# Designing a minibinder for 2-amino-4-hydroxy-6-hydroxymethyldihydropteridine pyrophosphokinase

The target is 2-amino-4-hydroxy-6-hydroxymethyldihydropteridine pyrophosphokinase from Pseudomonadota.

Target sequence: MTTADPGNAATGCIAYVALGANLGRPIDTLKAALTELAGLPAARLRARSSLYRTAPVGLKQQPDFINAVACLDIPDRRLLPPQALLAALFAIEERFGRQRSVPNAARTLDLDLLLYGEERLHTPQLMLPHPRMHQRAFVLAPLLEIAPDCMIPGHGAATTLLAACRDQTIEKLNLPC

Starting binder: MDLFLLYILLIIFKNSKNAEDFMERFMYYMSRQYGDPDDSGLSKFYQKMKKKSKTMTLEEFAKEFIKEFQKFLRQ

Co-folded model of the target and the binder:
Amino acid sequence: MTTADPGNAATGCIAYVALGANLGRPIDTLKAALTELAGLPAARLRARSSLYRTAPVGLKQQPDFINAVACLDIPDRRLLPPQALLAALFAIEERFGRQRSVPNAARTLDLDLLLYGEERLHTPQLMLPHPRMHQRAFVLAPLLEIAPDCMIPGHGAATTLLAACRDQTIEKLNLPC
Amino acid sequence: MDLFLLYILLIIFKNSKNAEDFMERFMYYMSRQYGDPDDSGLSKFYQKMKKKSKTMTLEEFAKEFIKEFQKFLRQ
């Protein structure tokens, strides 16, 4: 017990990732993305929400989005710090994006880092908690399904925040995982 | 600039057809996790680099982008 390597301590953390897709076959896309998350080195898929359907915001004539939230267990934060996790999520997204023939085509898959333990970061490429999660029913509803007591640093209880999103229509899907 | 950000830029470079495509992919990547680009000076950085992306090859632009982004990050 006295020979601790501080960076190798067994203290891990939980990270939450939001998944979204609306193009092509979004349900199949999210199922495939969850498989990619389960295969990440230095992380373990601890839980995943149901799939949810939401209407697109801001842009008219787009298909509905399919959304979910995943919980990752990170046993050793040194092996997968927040920036490394973000890069791994980006690499997954880019694999799905290679199916597009045009550089500016809408992305097939969005993977957003929502929370990384209790971290609060403000850098040009990464804000934690995610800067907009507290305003989004399509994040908060699936998050609360798998983490009903979730507190978002700086914003409070996710249950309270979801209640403030009453105008955002969202439907939980009853599909076999 | 940290190693993970360089890795992301390398992926963007590898997947880009030209400098303008690089810049568009970078801006989309940044928009996902950042709050307000106007408060960070990011909008000014974008305007400068978008202008340069119209006149440079992808390889020239990527080198210039790394220099300019490192300066932006030090602010």

All structures and effects on binding here are computed predictions, not measurements.

## Step 1: Ile8→Phe, Tyr29→Trp

Enlarging these two binder residues brings a large predicted loss. Both originally rest on the target's helical Phe90, with Ile8 also touching Ala87. The mutant cannot be placed reliably, so crowding around Phe90 is only a possible explanation. The starting design remains the baseline.

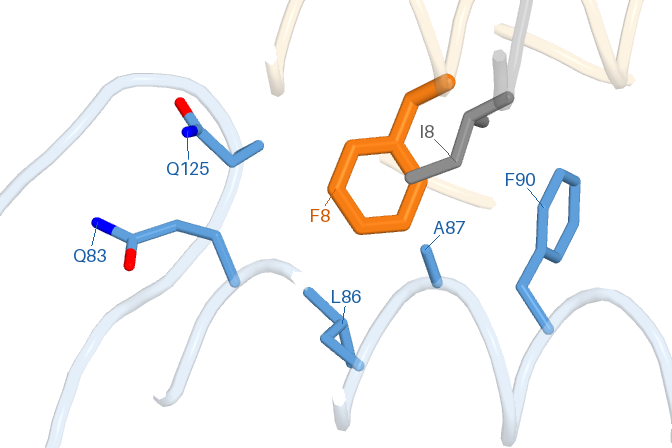
Ile8→Phe near target Ala87 and Phe90, with the old side chain gray, the new one orange and target residues blue. The close-ups each come from a single predicted structure, whose polar contacts are dashed; the text counts only contacts that most of the models share.

## Step 2: Asn15→Tyr, Asp21→Glu, Tyr29→Trp, Met30→Gly

This set ranks far lower and is dropped. Position 15 trades a hydrogen bond to target Glu94 for packing against Glu94, Arg95 and Arg98. Trp29 still meets target Phe90, but Gly30 loses methionine's contacts with Pro124 and Gln125, and the binder shifts. Glycine may also weaken the binder's second helix.

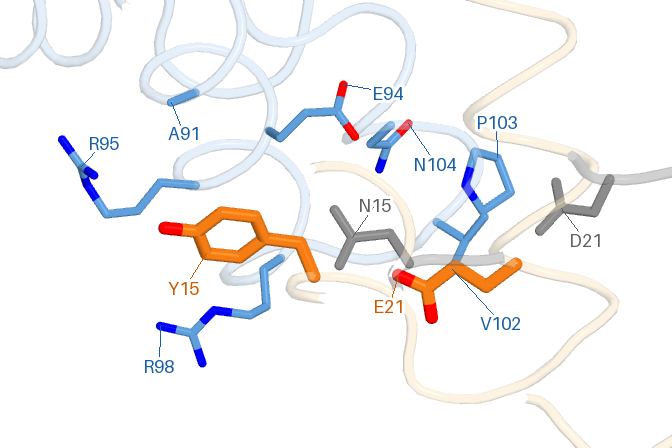
Asn15→Tyr and Asp21→Glu, with target Glu94, Arg95 and Arg98.

## Step 3: Ile8→Val, Ile12→Leu, Glu24→Pro, Leu73→Gln

These mutations are expected to reduce affinity sharply and are not kept. No dependable binding arrangement emerges. The isoleucines had covered target Phe90, and Leu73 had touched target Pro124. Glu24 had no stable contact, but proline there could disrupt the second helix.

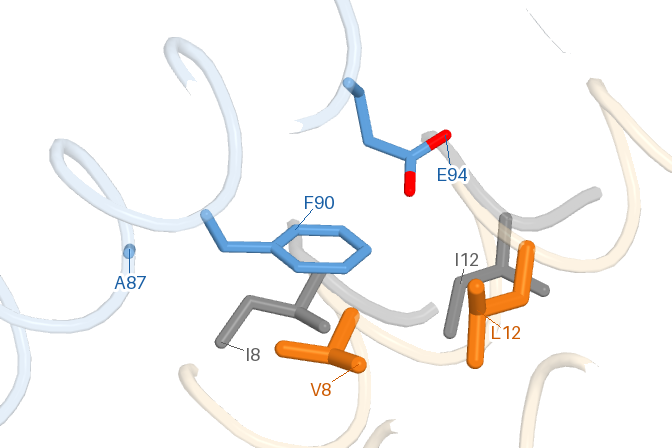
Ile8→Val and Ile12→Leu beside target Ala87, Phe90 and Glu94.

## Step 4: Leu5→Ser, Arg32→His

The pair is predicted to be very harmful, so the baseline stands. Binder Arg32 forms salt bridges with target Glu93, Asp110 and Asp112 and a hydrogen bond to the Leu111 backbone. Histidine, shorter and mostly neutral, still touches the aspartates but loses the salt bridges, a likely cost. Ser5 replaces packing on target Gln125 with a hydrogen bond.

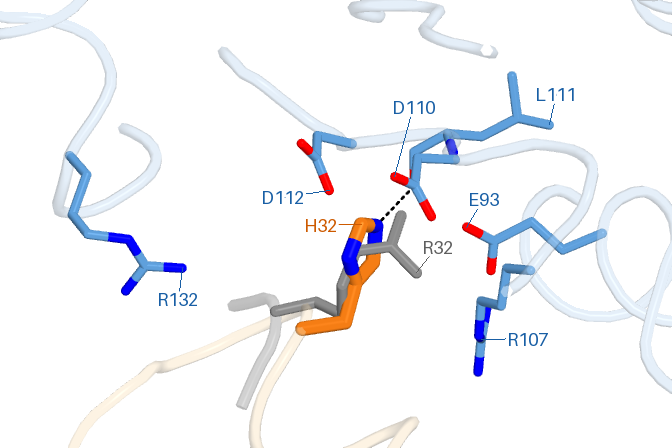
Arg32→His among target Glu93, Asp110 and Asp112.

## Step 5: Leu5→Met, Tyr34→Leu

Here there is a predicted gain, and both mutations enter the baseline. Met5 lies against target Gln125, as leucine did. In a binder loop, Leu34 gives up tyrosine's contact with target Thr123 and adds Gln125 and Leu126, while retaining Pro124 and Met127. Leucine may fit this stretch better, though Met5 could also contribute.

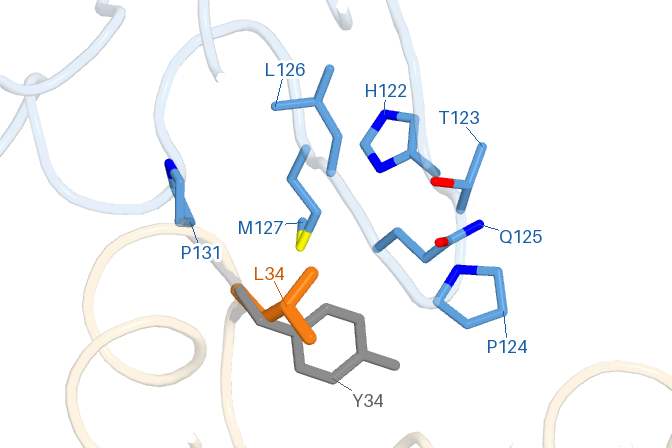
Tyr34→Leu along target residues Thr123 to Met127.

## Step 6: Met5→Val, Tyr7→His, Asn15→Phe, Phe72→Tyr

The combination ranks far lower and is discarded. His7 only grazes target Ala87, where tyrosine had packed. Phe15, like Tyr15 earlier, lies against target Glu94, Arg95 and Arg98 without asparagine's hydrogen bond, so rings may suit this charged patch poorly. Contacts at binder positions 5 and 72 change little.

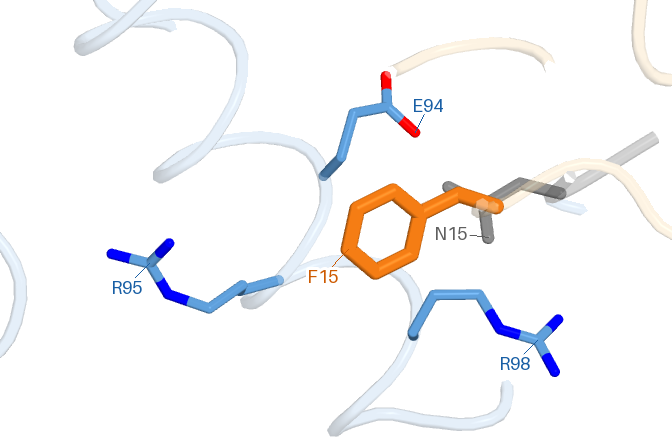
Asn15→Phe beside target Glu94, Arg95 and Arg98.

## Step 7: Met1→Gln, Phe4→Ala

These mutations are expected to hurt and are left behind. Binder Phe4 spans target Pro81, Gln83 and Ala84, whereas alanine reaches only Gln83. Gln1 picks up a contact with Gln83, apparently too little to replace the ring.

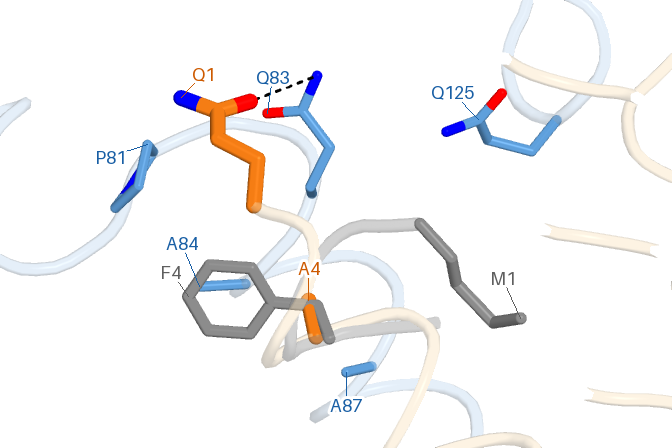
Phe4→Ala and Met1→Gln near target Pro81, Gln83 and Ala84.

## Step 8: Tyr28→Gln, Met30→Gln, Phe69→Gln, Leu73→Met

A large predicted loss leaves the baseline unchanged. Position 28 loses its hydrogen bond to target Asp110 and most of its contact with Arg107. Gln30 and Gln69 form hydrogen bonds with target Gln125, and position 73 moves to target Thr123. The binder shifts, losing Arg25's salt bridge to target Glu94 and some first-helix packing. New hydrogen bonds need not compensate for contacts lost elsewhere.

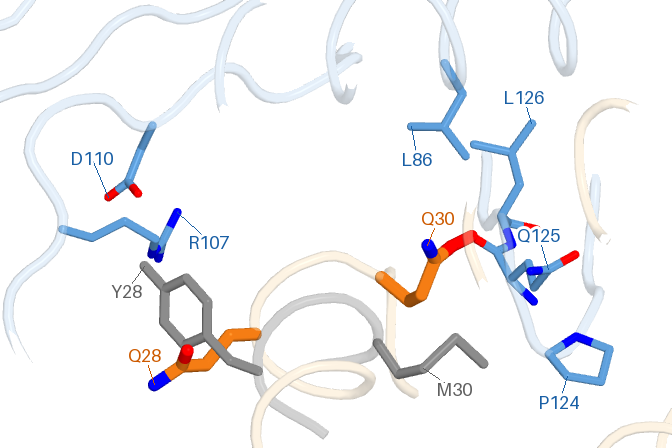
Tyr28→Gln and Met30→Gln, with target Arg107, Asp110 and Gln125.

## Step 9: Phe4→Tyr, Tyr29→Phe

This exchange is expected to enhance affinity and becomes the baseline. Tyr4 keeps the contacts with target Pro81, Gln83 and Ala84, and Phe29 keeps those with Leu86 and Phe90. Unchanged partners leave the gain unexplained, although removing a hydroxyl beside nonpolar Leu86 and Phe90 could be favorable.

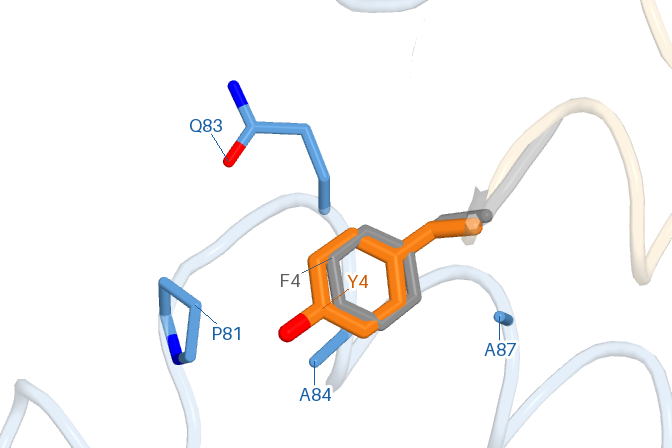
Phe4→Tyr against target Pro81, Gln83 and Ala84.

## Step 10: Gln33→Tyr, Leu73→Met

The mutant ranks lower and is set aside. Tyr33 retains target Leu86 and Leu126 and extends to Leu113 and His130, but loses the backbone hydrogen bond with Met127. Accommodating the ring may displace the binder's main chain. Met73 meets target Pro124 just as leucine does.

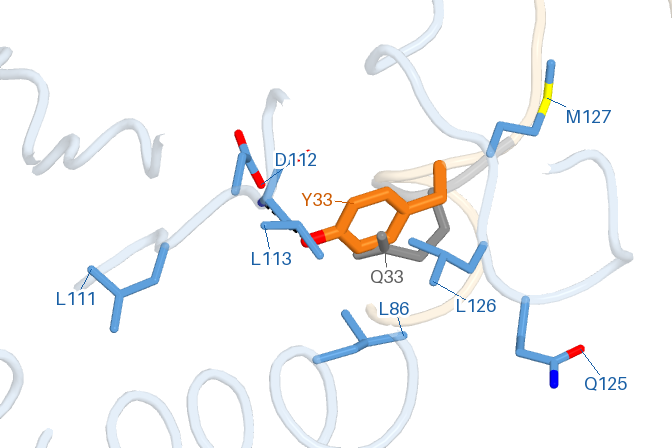
Gln33→Tyr among target Leu86, Leu113, Leu126 and Met127.

## Step 11: Phe29→Leu, Met30→Phe

This pair is predicted to be harmful and is not adopted. Leu29 holds on to target Phe90 but no longer reaches Leu86. Phe30 gives up packing on target Gln125 and merely brushes Pro124 and Arg132. Binder Gln33 also loses its backbone bond to target Met127, so the ring seems better placed at 29 than at 30.

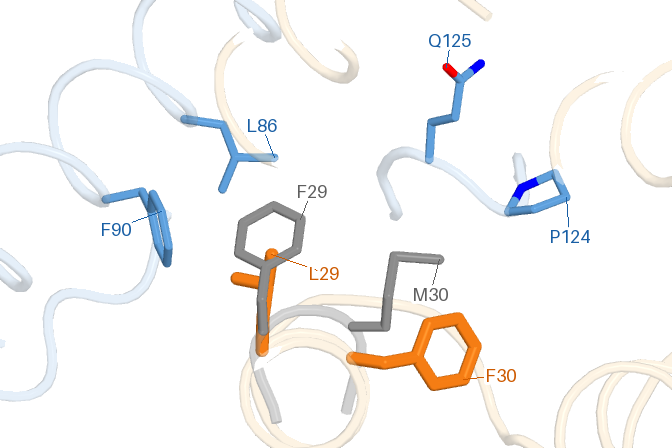
Phe29→Leu and Met30→Phe, with target Leu86, Phe90, Pro124 and Gln125.

## Step 12: Tyr4→Phe, Arg32→Gln

Predicted affinity falls steeply, and the baseline holds. Phe4 keeps tyrosine's partners. Neutral Gln32 forms a hydrogen bond with target Glu93 but loses the salt bridges and the bond to the Leu111 backbone. As with histidine, the missing charge is the likeliest cause.

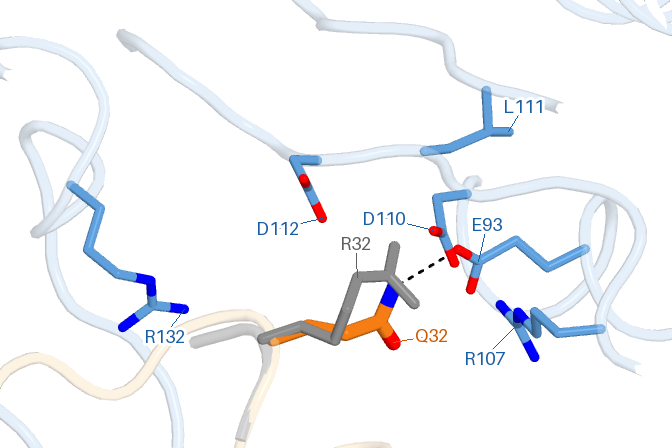
Arg32→Gln facing target Glu93, Asp110 and Asp112.

## Step 13: Tyr4→Leu, Ile8→Val, Phe69→Ser, Leu73→Lys

These mutations are expected to hurt considerably and are dropped. Leu4 touches target Gln83 and Ala87 but leaves Pro81 and Ala84. Val8 keeps target Phe90 and loses Ala87, while Ser69 and Lys73 make no lasting target contact. Hydrophobic coverage thins in several places, so no single mutation can be blamed.

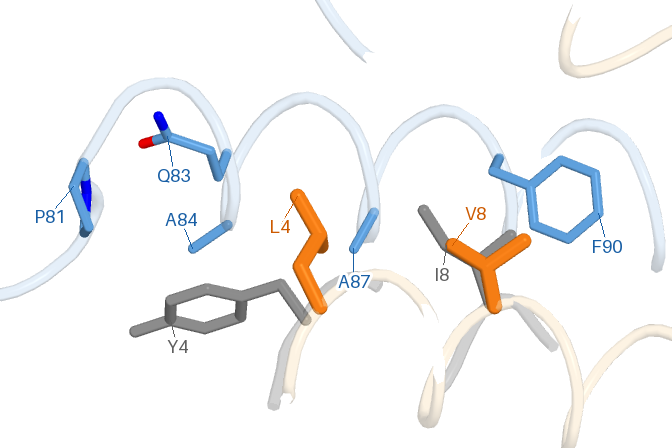
Tyr4→Leu and Ile8→Val beside target Pro81, Ala84, Ala87 and Phe90.

## Step 14: Phe29→Pro, Arg32→Tyr

The result is a large predicted loss, and neither mutation is kept. Pro29 abandons target Leu86 and Phe90 and probably distorts the second helix. Tyr32 loses all of arginine's salt bridges, retaining only a backbone bond to target Arg132. Binder Ser31 and Leu34 lose their own bonds to Arg132.

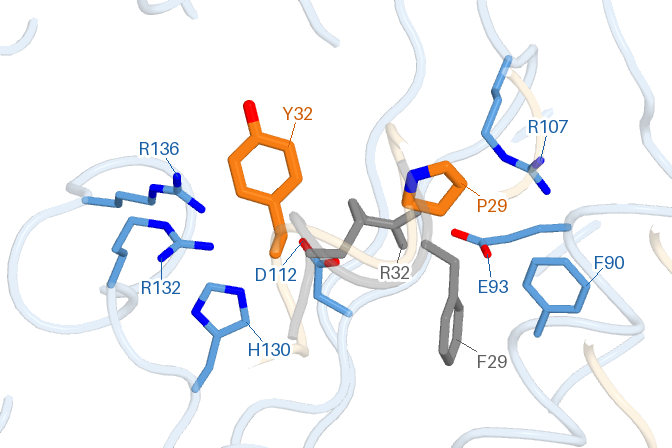
Arg32→Tyr and Phe29→Pro, with target Phe90, Glu93, Asp112 and Arg132.

## Step 15: Tyr4→Lys, Gln33→His

This design ranks far below the baseline, which stays. Lys4 touches target Gln83, Ala84 and Ala87 but misses Pro81, placing a charge by a largely nonpolar surface. His33 keeps target Leu86 and the Met127 backbone bond while losing Leu126. Either change could be costly.

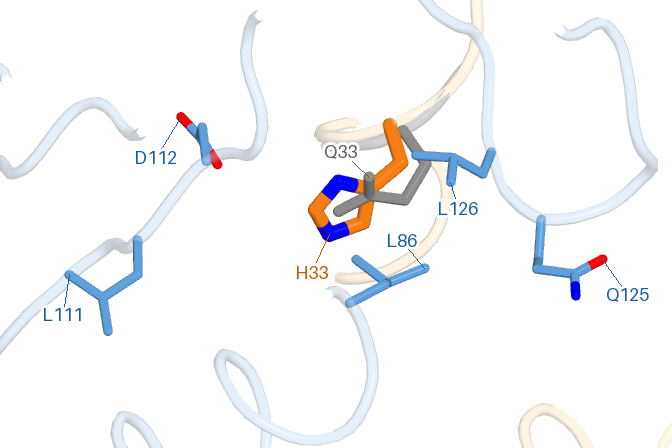
Gln33→His near target Leu86 and Leu126.

## Step 16: Ile11→Leu, Ile12→Met, Tyr28→His, Arg32→Lys

Together these are predicted to be helpful, and all join the baseline. Lys32 preserves the salt bridges with target Glu93, Asp110 and Asp112 and the bond to Leu111, suggesting that charge and reach matter more than arginine itself. Leu11 still covers target Phe90, Ala91 and Glu94, and Met12 stays on Phe90. His28 keeps target Arg107 but loses the Asp110 hydrogen bond. The contacts do not reveal which mutation supplies the gain.

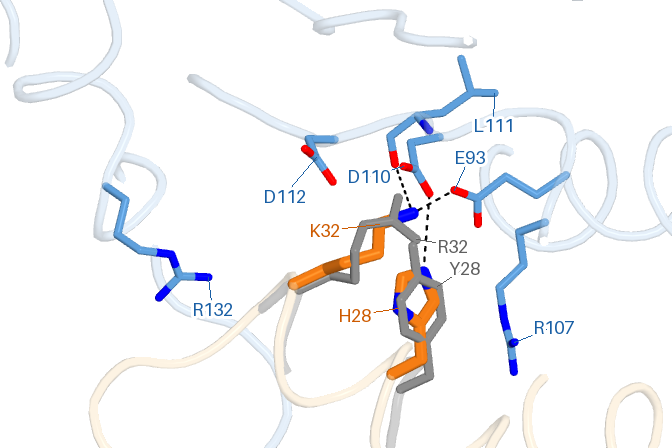
Arg32→Lys and Tyr28→His, with target Glu93, Arg107, Asp110 and Asp112.

## Step 17: Arg25→His, Gln33→Val

The pair is predicted to be harmless, ranking about level with the baseline, and is not carried forward. His25 trades a salt bridge with target Glu94 for hydrogen bonds to Glu94 and Arg107 and packing on Phe90 and Arg98. Val33 touches target Leu86 and Leu126 but loses the Met127 backbone bond. Gains and losses may cancel.

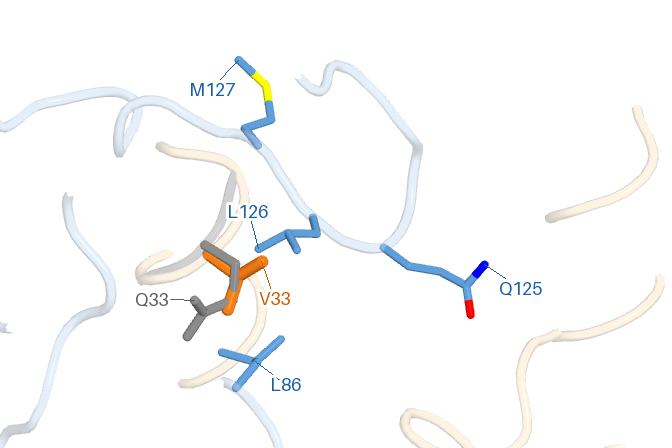
Gln33→Val beside target Leu86, Leu126 and Met127.

## The final design

The best design is the baseline from step 16, combining the mutations of steps 5, 9 and 16. It ranks far higher than the start, and its interface is predicted with confidence.

Final binder: MDLYMLYILLLMFKNSKNAEDFMERFMHFMSKQLGDPDDSGLSKFYQKMKKKSKTMTLEEFAKEFIKEFQKFLRQ

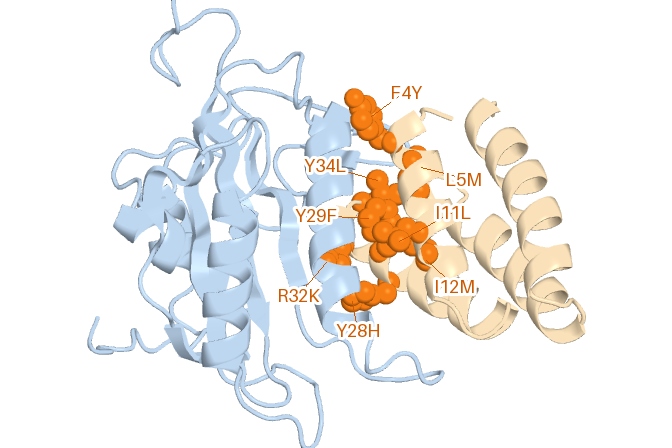
The final complex, with the target pale blue, the binder pale orange and side chains that differ from the start as orange spheres.

## What this target wants from a binder

The predictions favor a long, positively charged side chain at binder position 32, lysine or arginine, facing target Glu93, Asp110 and Asp112. Every design with histidine, glutamine or tyrosine there ranks far lower, though each carries another mutation.

They also favor hydrophobic coverage of the target helix bearing Leu86, Ala87 and Phe90, supplied by binder Ile8, Leu11, Met12 and Phe29 with help from Tyr7. An aromatic ring at binder position 4 covers target Pro81, Gln83 and Ala84, while binder Asn15 and Arg25 provide polar partners for target Glu94.

Along target Pro124 to Met127, the preferred design uses binder Met5, Leu34 and Leu73 for packing. The backbone of binder residues 31 to 34 bonds to target Met127, His130 and Arg132, although the even result with Val33 suggests that some of these bonds can be traded away.

With the caution that mutations come in groups, the predictions argue against proline or glycine in the second helix, rings at positions 15 and 33, tryptophan at 29, and losing the ring at 4 or the charge at 32.